The binder, an antibody Fv, covered a surface of Gp90 made of several strands and a short loop that joins two of them. The loop offered serine and threonine hydroxyls, while the strands presented backbone groups and a mixture of hydrophobic and charged side chains.

Target sequence: MRKIESKMCAAIQANIDWQSGNTSVHFDPETGVSVVRLHGNKIAEVSDNDMTIFDGGWQSVTTKSRLNALCDYFCIAGEGVFQKNYKWFVRKFVAESSITGKVYNVEDFTNGYIFA

Starting design: VH: QVQLVESGGGVVRPGRSLRLSCAASGFTLDNYNMNWVRQAPGKGLEWVAYINDDGSEKYYRDSVKGRFTISRDDSKNTLYLQMNSLRTEDTAVYYCARGGEYILNKPFPDEAETVWGLGTTVTVSS VL: DIVMTQSPLSLSVTPGEPASISCRSSQSLVYSKGISFLDWYLQKPGHSPQLLIYLASYRDSGVPDRFSGSGSGTEYTLKISRVEAEDVGVYYCMQDLSYPVTFGQGTKLEIK

Folding the sequences together gives this model.
Amino acid sequence: MRKIESKMCAAIQANIDWQSGNTSVHFDPETGVSVVRLHGNKIAEVSDNDMTIFDGGWQSVTTKSRLNALCDYFCIAGEGVFQKNYKWFVRKFVAESSITGKVYNVEDFTNGYIFA
Amino acid sequence: QVQLVESGGGVVRPGRSLRLSCAASGFTLDNYNMNWVRQAPGKGLEWVAYINDDGSEKYYRDSVKGRFTISRDDSKNTLYLQMNSLRTEDTAVYYCARGGEYILNKPFPDEAETVWGLGTTVTVSS
Amino acid sequence: DIVMTQSPLSLSVTPGEPASISCRSSQSLVYSKGISFLDWYLQKPGHSPQLLIYLASYRDSGVPDRFSGSGSGTEYTLKISRVEAEDVGVYYCMQDLSYPVTFGQGTKLEIK
């Protein structure tokens, strides 16, 4: 996890406003939601119960890195965004069992996808 | 090459202890759920114990609870089964098994599949 | 504990013929959204078990398409469309819905 991304996640966890370089967090105390922006474009809304993700208009390596840092910190292990054949996908946890292990579903990325 | 190799089996009298090891190679243990499964001579498979990827959850079959302890040392890439107060009914080949990671809608290769070790034999006899 | 009952316990098949193995559970193995925590394993003579089918119907990597799984609720079936010599061994169903994880008794498949 990059230093800027660790600080981003810490600010969200602490329910505070934060900015460094191209990345910002705004916490709304009325809703309990933190809004994450990259280059001024919204890429995530993080609450206690879920996280909604967006590409911010550009599916860049940096956007994917920020979203995956958020998923690593706030989501179920193995959930996140990845790229195959120049297309973005979302990996969503479905179930876990002892011997079979972890089972995921994969969907096309869409703006407004919710990890719960 | 992904592989699990068990060791530490042997012949012991009832009431004694053994520690089984399961050495992983070709992958790092730290992101995987792990199990022990045993098979008595001429018998079927019997699940023994489970430990999740960060070690925070452990489960045991009732007949070994309180006597066996599953553990992991991710720095040594090794799973363990400490077996205390052994009984003749514990006589079996013991396998370790790595839980997999599977994708239901198959447009991708699986990132990891379930892997079983080669087995180590434990014989508990008077 | 969820009891897993296999039928038949032994099966002798001429190469090229189909085979079918049934597994019945004492409780439903259906998890949320219709997913069944039922796996099929093959243990070849002298080898450790290998996964064939997970979640009732999904083939593991490298498993030939002549193997298929079906079923839901308490009744599950493994089918081999054309048995080959390398299919010899003991087949186990396993439930992975609740602890303790439990296996069926096994079905020994032999070539006639």
């Amino acid at each position: 996890m990059r230093k800027i991304e660790s600080k981003m996640c810490a600010a969200i966890q602490a329910n505070i406003d934060w900015q460094s370089g191209n990345t910002s967090v705004h916490f709304d105390p009325e809703t309990g939601v933190s809004v994450v922006r990259l280059h001024g474009n919204k890429i995530a809304e993080v609450s206690d119960n879920d996280m909604t993700i967006f590409d911010g208009g550009w599916q860049s390596v940096t956007t994917k890195s920020r979203l995956n840092a958020l998923c690593d910190y706030f989501c179920i292990a193995g959930e996140g965004v990845f790229q195959k054949n120049y297309k973005w996908f979302v990996r969503k946890f479905v179930a876990e069992s002892s011997i079979t292990g972890k089972v995921y579903n994969v969907e096309d990325f869409t703006n407004g996808y919710i990890f719960a | 090459q992904v592989q699990l190799v068990e060791s530490g089996g042997g012949v012991v009298r009832p009431g004694r202890s053994l520690r089984l090891s399961c050495a992983a190679s070709g992958f790092t243990l730290d992101n995987y759920n792990m199990n022990w499964v045993r098979q008595a001579p001429g018998k079927g498979l019997e699940w023994v114990a489970y430990i999740n990827d960060d070690g925070s959850e452990k489960y045991y079959r009732d007949s070994v609870k309180g006597r066996f302890t599953i553990s992991r040392d991710d720095s040594k890439n090794t799973l363990y089964l400490q077996m205390n107060s052994l009984r003749t009914e514990d006589t079996a080949v013991y396998y370790c098994a790595r839980g997999g990671e599977y994708i239901l809608n198959k447009p991708f290769p699986d990132e990891a599949e379930t892997v079983w070790g080669l087995g180590t034999t434990v014989t508990v006899s008077s | 504990d969820i009891v897993m009952t296999q039928s038949p316990l032994s099966l002798s098949v001429t190469p090229g013929e189909p085979a079918s193995i049934s597994c019945r559970s004492s409780q439903s193995l259906v998890y949320s959204k219709g997913i069944s925590f039922l796996d099929w394993y093959l243990q070849k003579p002298g080898h450790s078990p290998q996964l064939l089918i997970y979640l009732a119907s999904y083939r593991d990597s490298g498993v030939p398409d002549r193997f298929s799984g079906s079923g839901s609720g308490t009744e599950y079936t493994l089918k081999i469309s054309r048995v080959e010599a390398e299919d010899v061994g003991v087949y186990y169903c396993m439930q992975d819905l609740s602890y303790p994880v439990t296996f069926g008794q096994g079905t020994k498949l032999e070539i006639k």

All structures and binding effects described here were predicted by computation, and none was measured. Numbering runs sequentially along each chain and follows no antibody scheme. Binder residues are marked heavy or light, and each step made one mutation in the running best, initially the starting design.

The first step, light Y31R in CDR-L1, was predicted to be strongly deleterious. The tyrosine had rested against target A95. The mutant could not be placed reliably on the target, so no new contacts explain the result, although arginine's length or positive charge may have been a poor fit here.

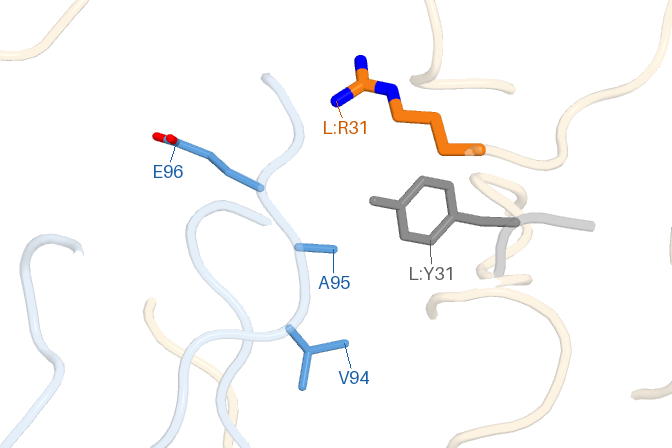
Light Y31R near target V94, A95 and E96, with the old side chain in gray, the new one in orange and target residues in blue. Here and below, any dashes link polar atoms that lie close in one sampled model; some don't hold up in repeat predictions, and the text doesn't count them.

Heavy G100T, in CDR-H3, was also expected to hurt badly. The glycine's backbone had hydrogen-bonded to the backbone of target T100 and K102. No dependable model of the mutant complex emerged, but a branched side chain plausibly obstructed this close approach or disfavored the backbone shape it required.

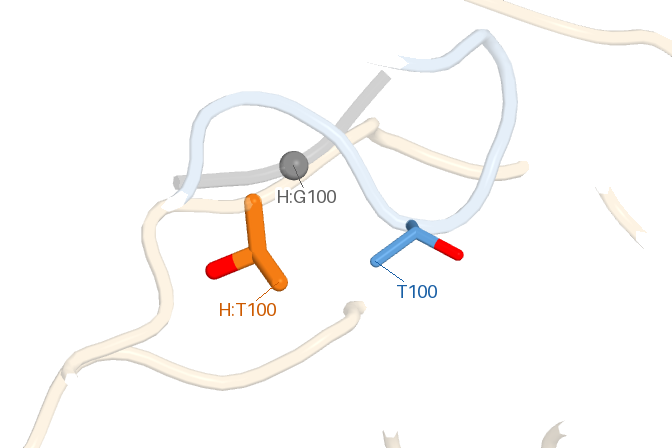
Heavy G100T beside target T100.

Light I35V, in CDR-L1, was predicted to be neutral and was not kept. Isoleucine had packed against target V94, whereas valine, one carbon smaller, only grazed target V94 and A95. That packing apparently contributed little.

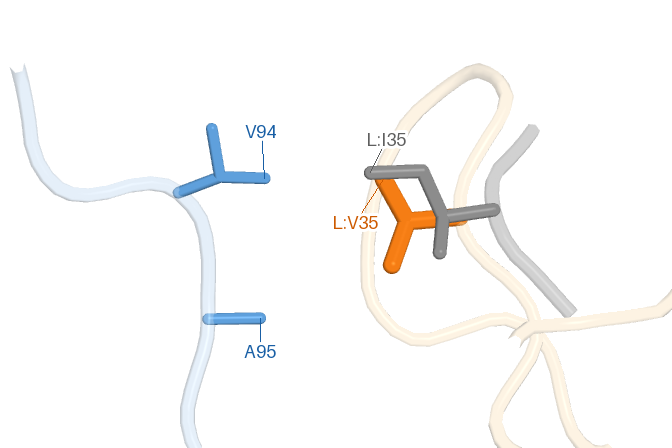
Light I35V with target V94 and A95.

Heavy E101Q, in CDR-H3, was expected to help, and it became the running best. Glutamate had formed a salt bridge with target R91. Glutamine, similar in size but uncharged, gave this up and merely brushed target K102 and Y104, while heavy I103 gained packing against target R91. A salt bridge must repay the cost of stripping water from its charges, and the neutral amide with new packing nearby may have been the better bargain.

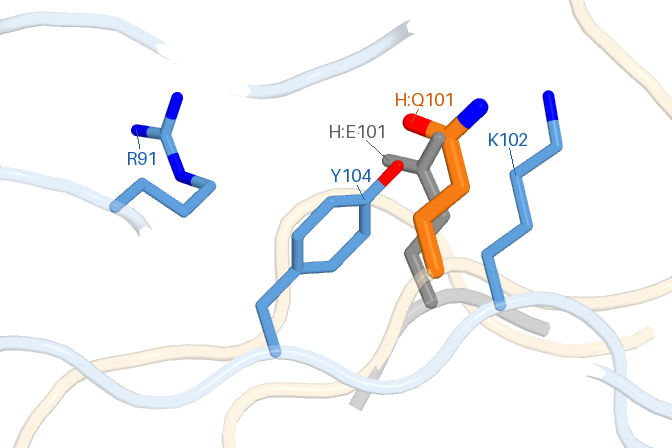
Heavy E101Q among target R91, K102 and Y104.

Added to that design, heavy P107D in CDR-H3 was predicted to be beneficial and was carried forward too. Proline and aspartate each made only glancing contact with target K84. Elsewhere, heavy L104 gained packing against target V94 and heavy N105 gained a backbone hydrogen bond to target N105, while heavy I103 lost its contact with target R91. Removing the proline ring may have let the loop settle better along the target strand, though a contribution from the new charge cannot be excluded.

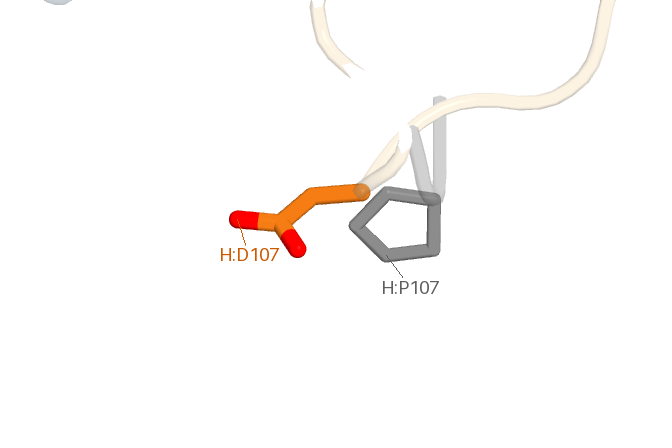
Heavy P107D, with no target residue close enough to be drawn.

At the neighboring position, heavy F108V was expected to hurt severely. The phenylalanine ring had lain against target F82, K84, F89 and V106, a patch of aromatic rings and aliphatic carbons. Valine reached only target V106, and new packing of light Y54 against target T100 did not compensate. Hydrophobic character alone seemed insufficient without the size to span the patch.

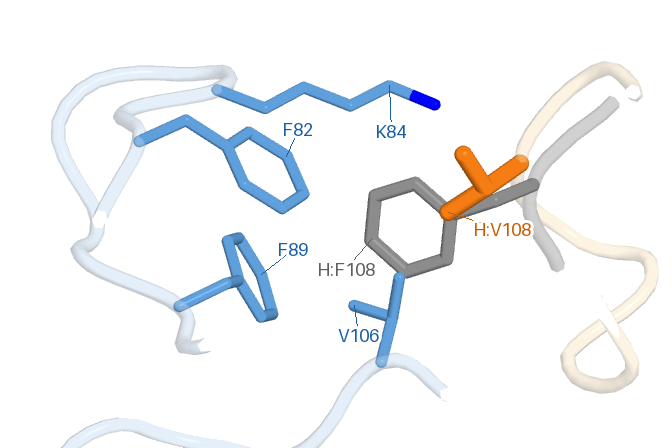
Heavy F108V facing target F82, K84, F89 and V106.

For heavy D30S, in CDR-H1, the prediction was neutral, and the running best stood. Neither aspartate nor serine kept a consistent contact with the target, which probably explains why removing the charge mattered so little.

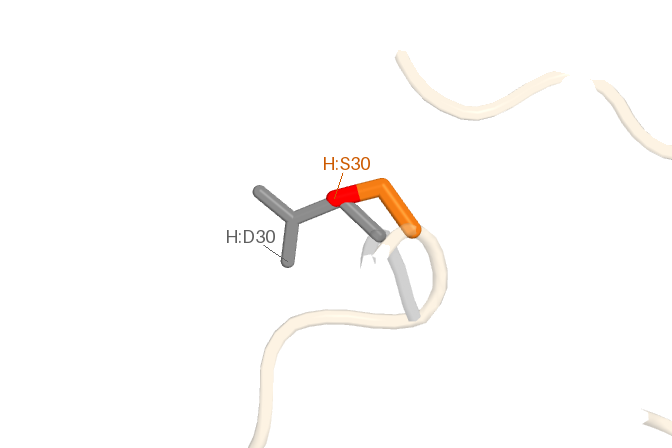
Heavy D30S, with no target residue near enough to show.

Heavy G99A, in CDR-H3, was likewise predicted to be neutral and was set aside. Glycine had lightly touched target I99, T100 and G101, and alanine extended that light touch to target S98. Light I35 gained packing against target V94, and light Y54 against target T100, without evident benefit. There seemed to be room for a methyl group, but no reward for it.

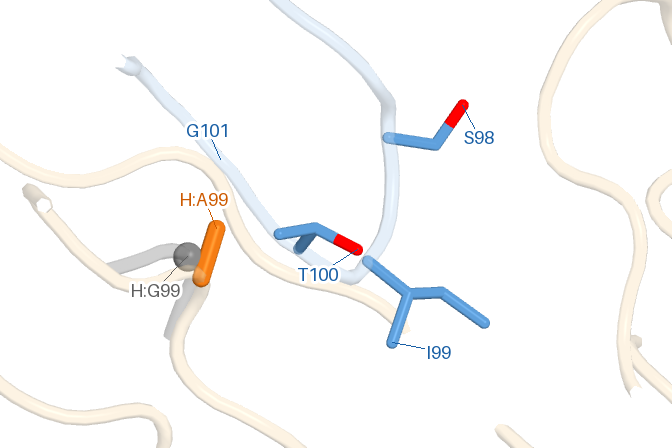
Heavy G99A alongside target S98, I99, T100 and G101.

Light D96H, in CDR-L3, was predicted to be highly deleterious. In the running best, aspartate hydrogen-bonded to target S97, S98 and T100 and to the backbone of target S98, I99 and T100, while also packing against this loop. Histidine bonded and packed only with target T100. Farther away, heavy L104 and heavy N105 lost contacts with target N105, and heavy N105 lost its packing against target V106. A compact carboxylate can accept hydrogen bonds from several hydroxyls and backbone amides at once, an arrangement that the bulkier ring presumably could not reproduce.

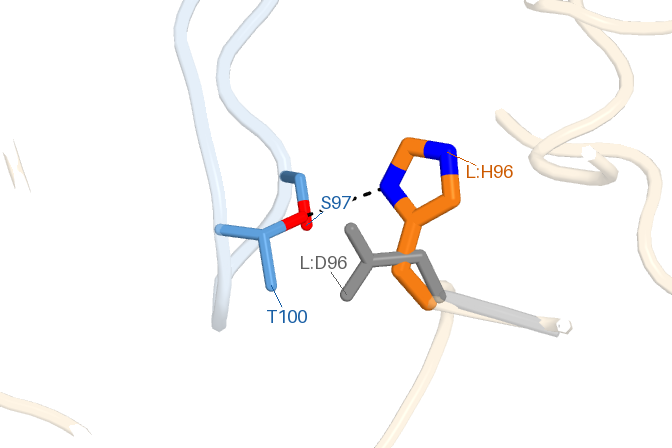
Light D96H with target S97 and T100, the old binder laid onto the new pose.

Light Y31N, in CDR-L1, was expected neither to help nor to hurt, and it was not adopted. Asparagine lost the tyrosine's packing against target A95 and found no lasting partner. Heavy Y102, heavy T114 and light I35 gained packing against target V103, T100 and V94, respectively, while light D96 lost a hydrogen bond to target T100. The ring thus appeared dispensable, suggesting that the penalty for light Y31R came from introducing arginine.

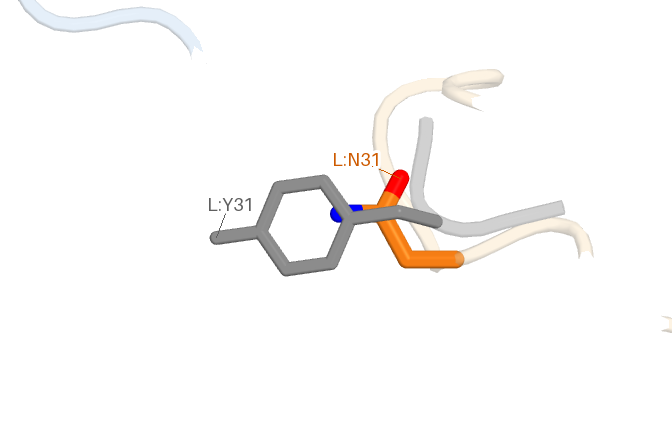
Light Y31N, with the old binder laid onto the new pose and no target residue within drawing range.

The prediction for light Y99R, in CDR-L3, was neutral as well. Tyrosine's packing against target S98 gave way to a hydrogen bond from arginine to the same serine. Meanwhile, that serine lost its packing with heavy N35 and a hydrogen bond with light D96. The gain and losses may have canceled, and the tyrosine stayed.

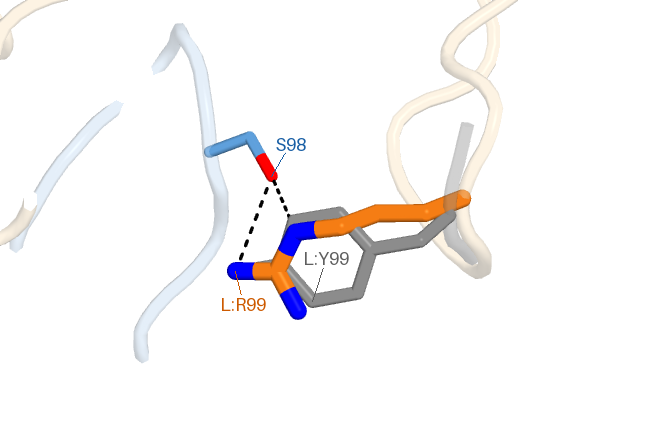
Light Y99R next to target S98.

Light D39Q, in CDR-L1, was expected to make little difference and left the running best unchanged. Glutamine preserved the aspartate's hydrogen bond to target T100 and added packing there, while light V101 gained contact with target I99. However, light D96 lost its hydrogen bonds and packing with target S98. Light position 39 apparently needed no charge, but the longer side chain may have shifted contacts around the target loop without improving them.

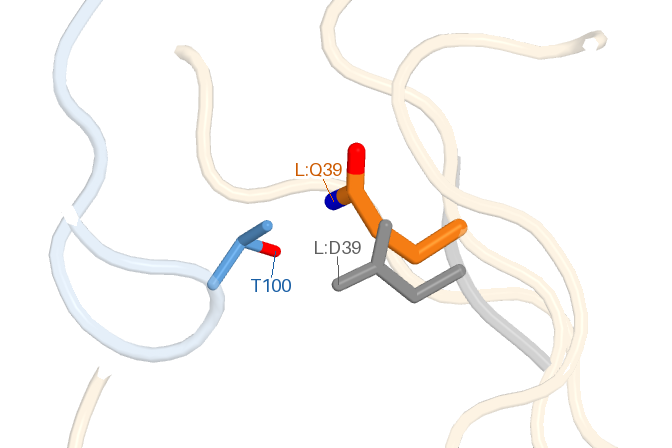
Light D39Q beside target T100.

Removing a CDR-L2 side chain with light L55G was predicted to be neutral, and the mutation was not retained. Leucine had packed against target V103, whereas glycine made no persistent contact, and light Y54 gained packing against target T100. Either the leucine contributed little or its neighbor made up the loss.

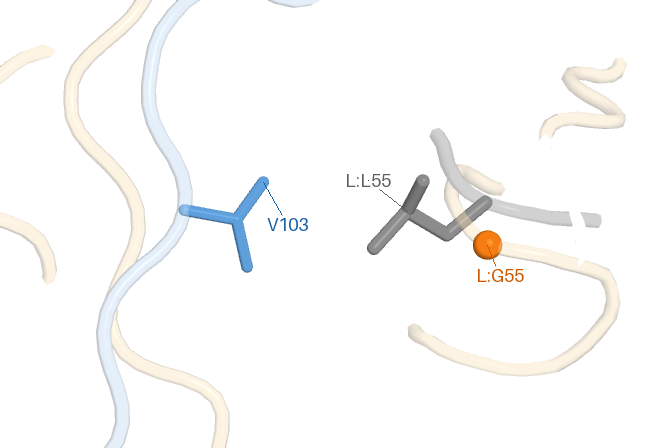
Light L55G near target V103.

Heavy F108S, in CDR-H3, was expected to hurt greatly. Serine held none of the ring's contacts with target F82, K84, F89 and V106. Target N105 also lost its packing with heavy L104 and its backbone hydrogen bond with heavy N105. Together with the valine result, this suggested that the patch needed a large nonpolar surface, which neither smaller residue could supply.

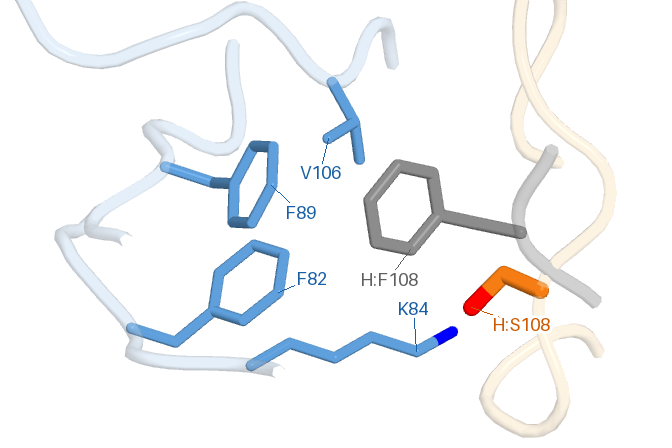
Heavy F108S facing target F82, K84, F89 and V106.

The best design overall carried heavy E101Q+P107D with an unchanged light chain, and it was predicted to be far better than the start. Its interface was modelled with confidence and included a salt bridge from heavy E111 to target R91, the former partner of heavy E101.

Final design: VH: QVQLVESGGGVVRPGRSLRLSCAASGFTLDNYNMNWVRQAPGKGLEWVAYINDDGSEKYYRDSVKGRFTISRDDSKNTLYLQMNSLRTEDTAVYYCARGGQYILNKDFPDEAETVWGLGTTVTVSS VL: DIVMTQSPLSLSVTPGEPASISCRSSQSLVYSKGISFLDWYLQKPGHSPQLLIYLASYRDSGVPDRFSGSGSGTEYTLKISRVEAEDVGVYYCMQDLSYPVTFGQGTKLEIK

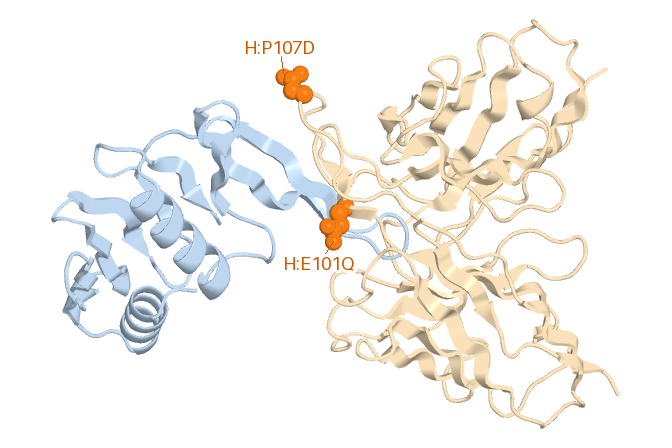
The whole final complex, with the target in pale blue, the binder in pale orange and the side chains of heavy E101Q+P107D as orange spheres.

For this target, the predictions favored a compact hydrogen-bond acceptor, aspartate, at light 96 to hold the target loop from S97 to T100, and a large aromatic side chain at heavy 108 to cover target F82, K84, F89 and V106. They also favored glycine at heavy 100, where CDR-H3 began a backbone pairing with the target that continued through the untested heavy Y102, L104 and N105. The predicted gains came from the same CDR, with neutral glutamine at heavy 101 and aspartate in place of proline at heavy 107, although neither made much direct contact. Heavy 30 and 99 and light 35, 39, 55 and 99 tolerated the substitutions tried, as light 31 tolerated asparagine. The predictions argued against small side chains at heavy 108, threonine at heavy 100, histidine at light 96 and arginine at light 31.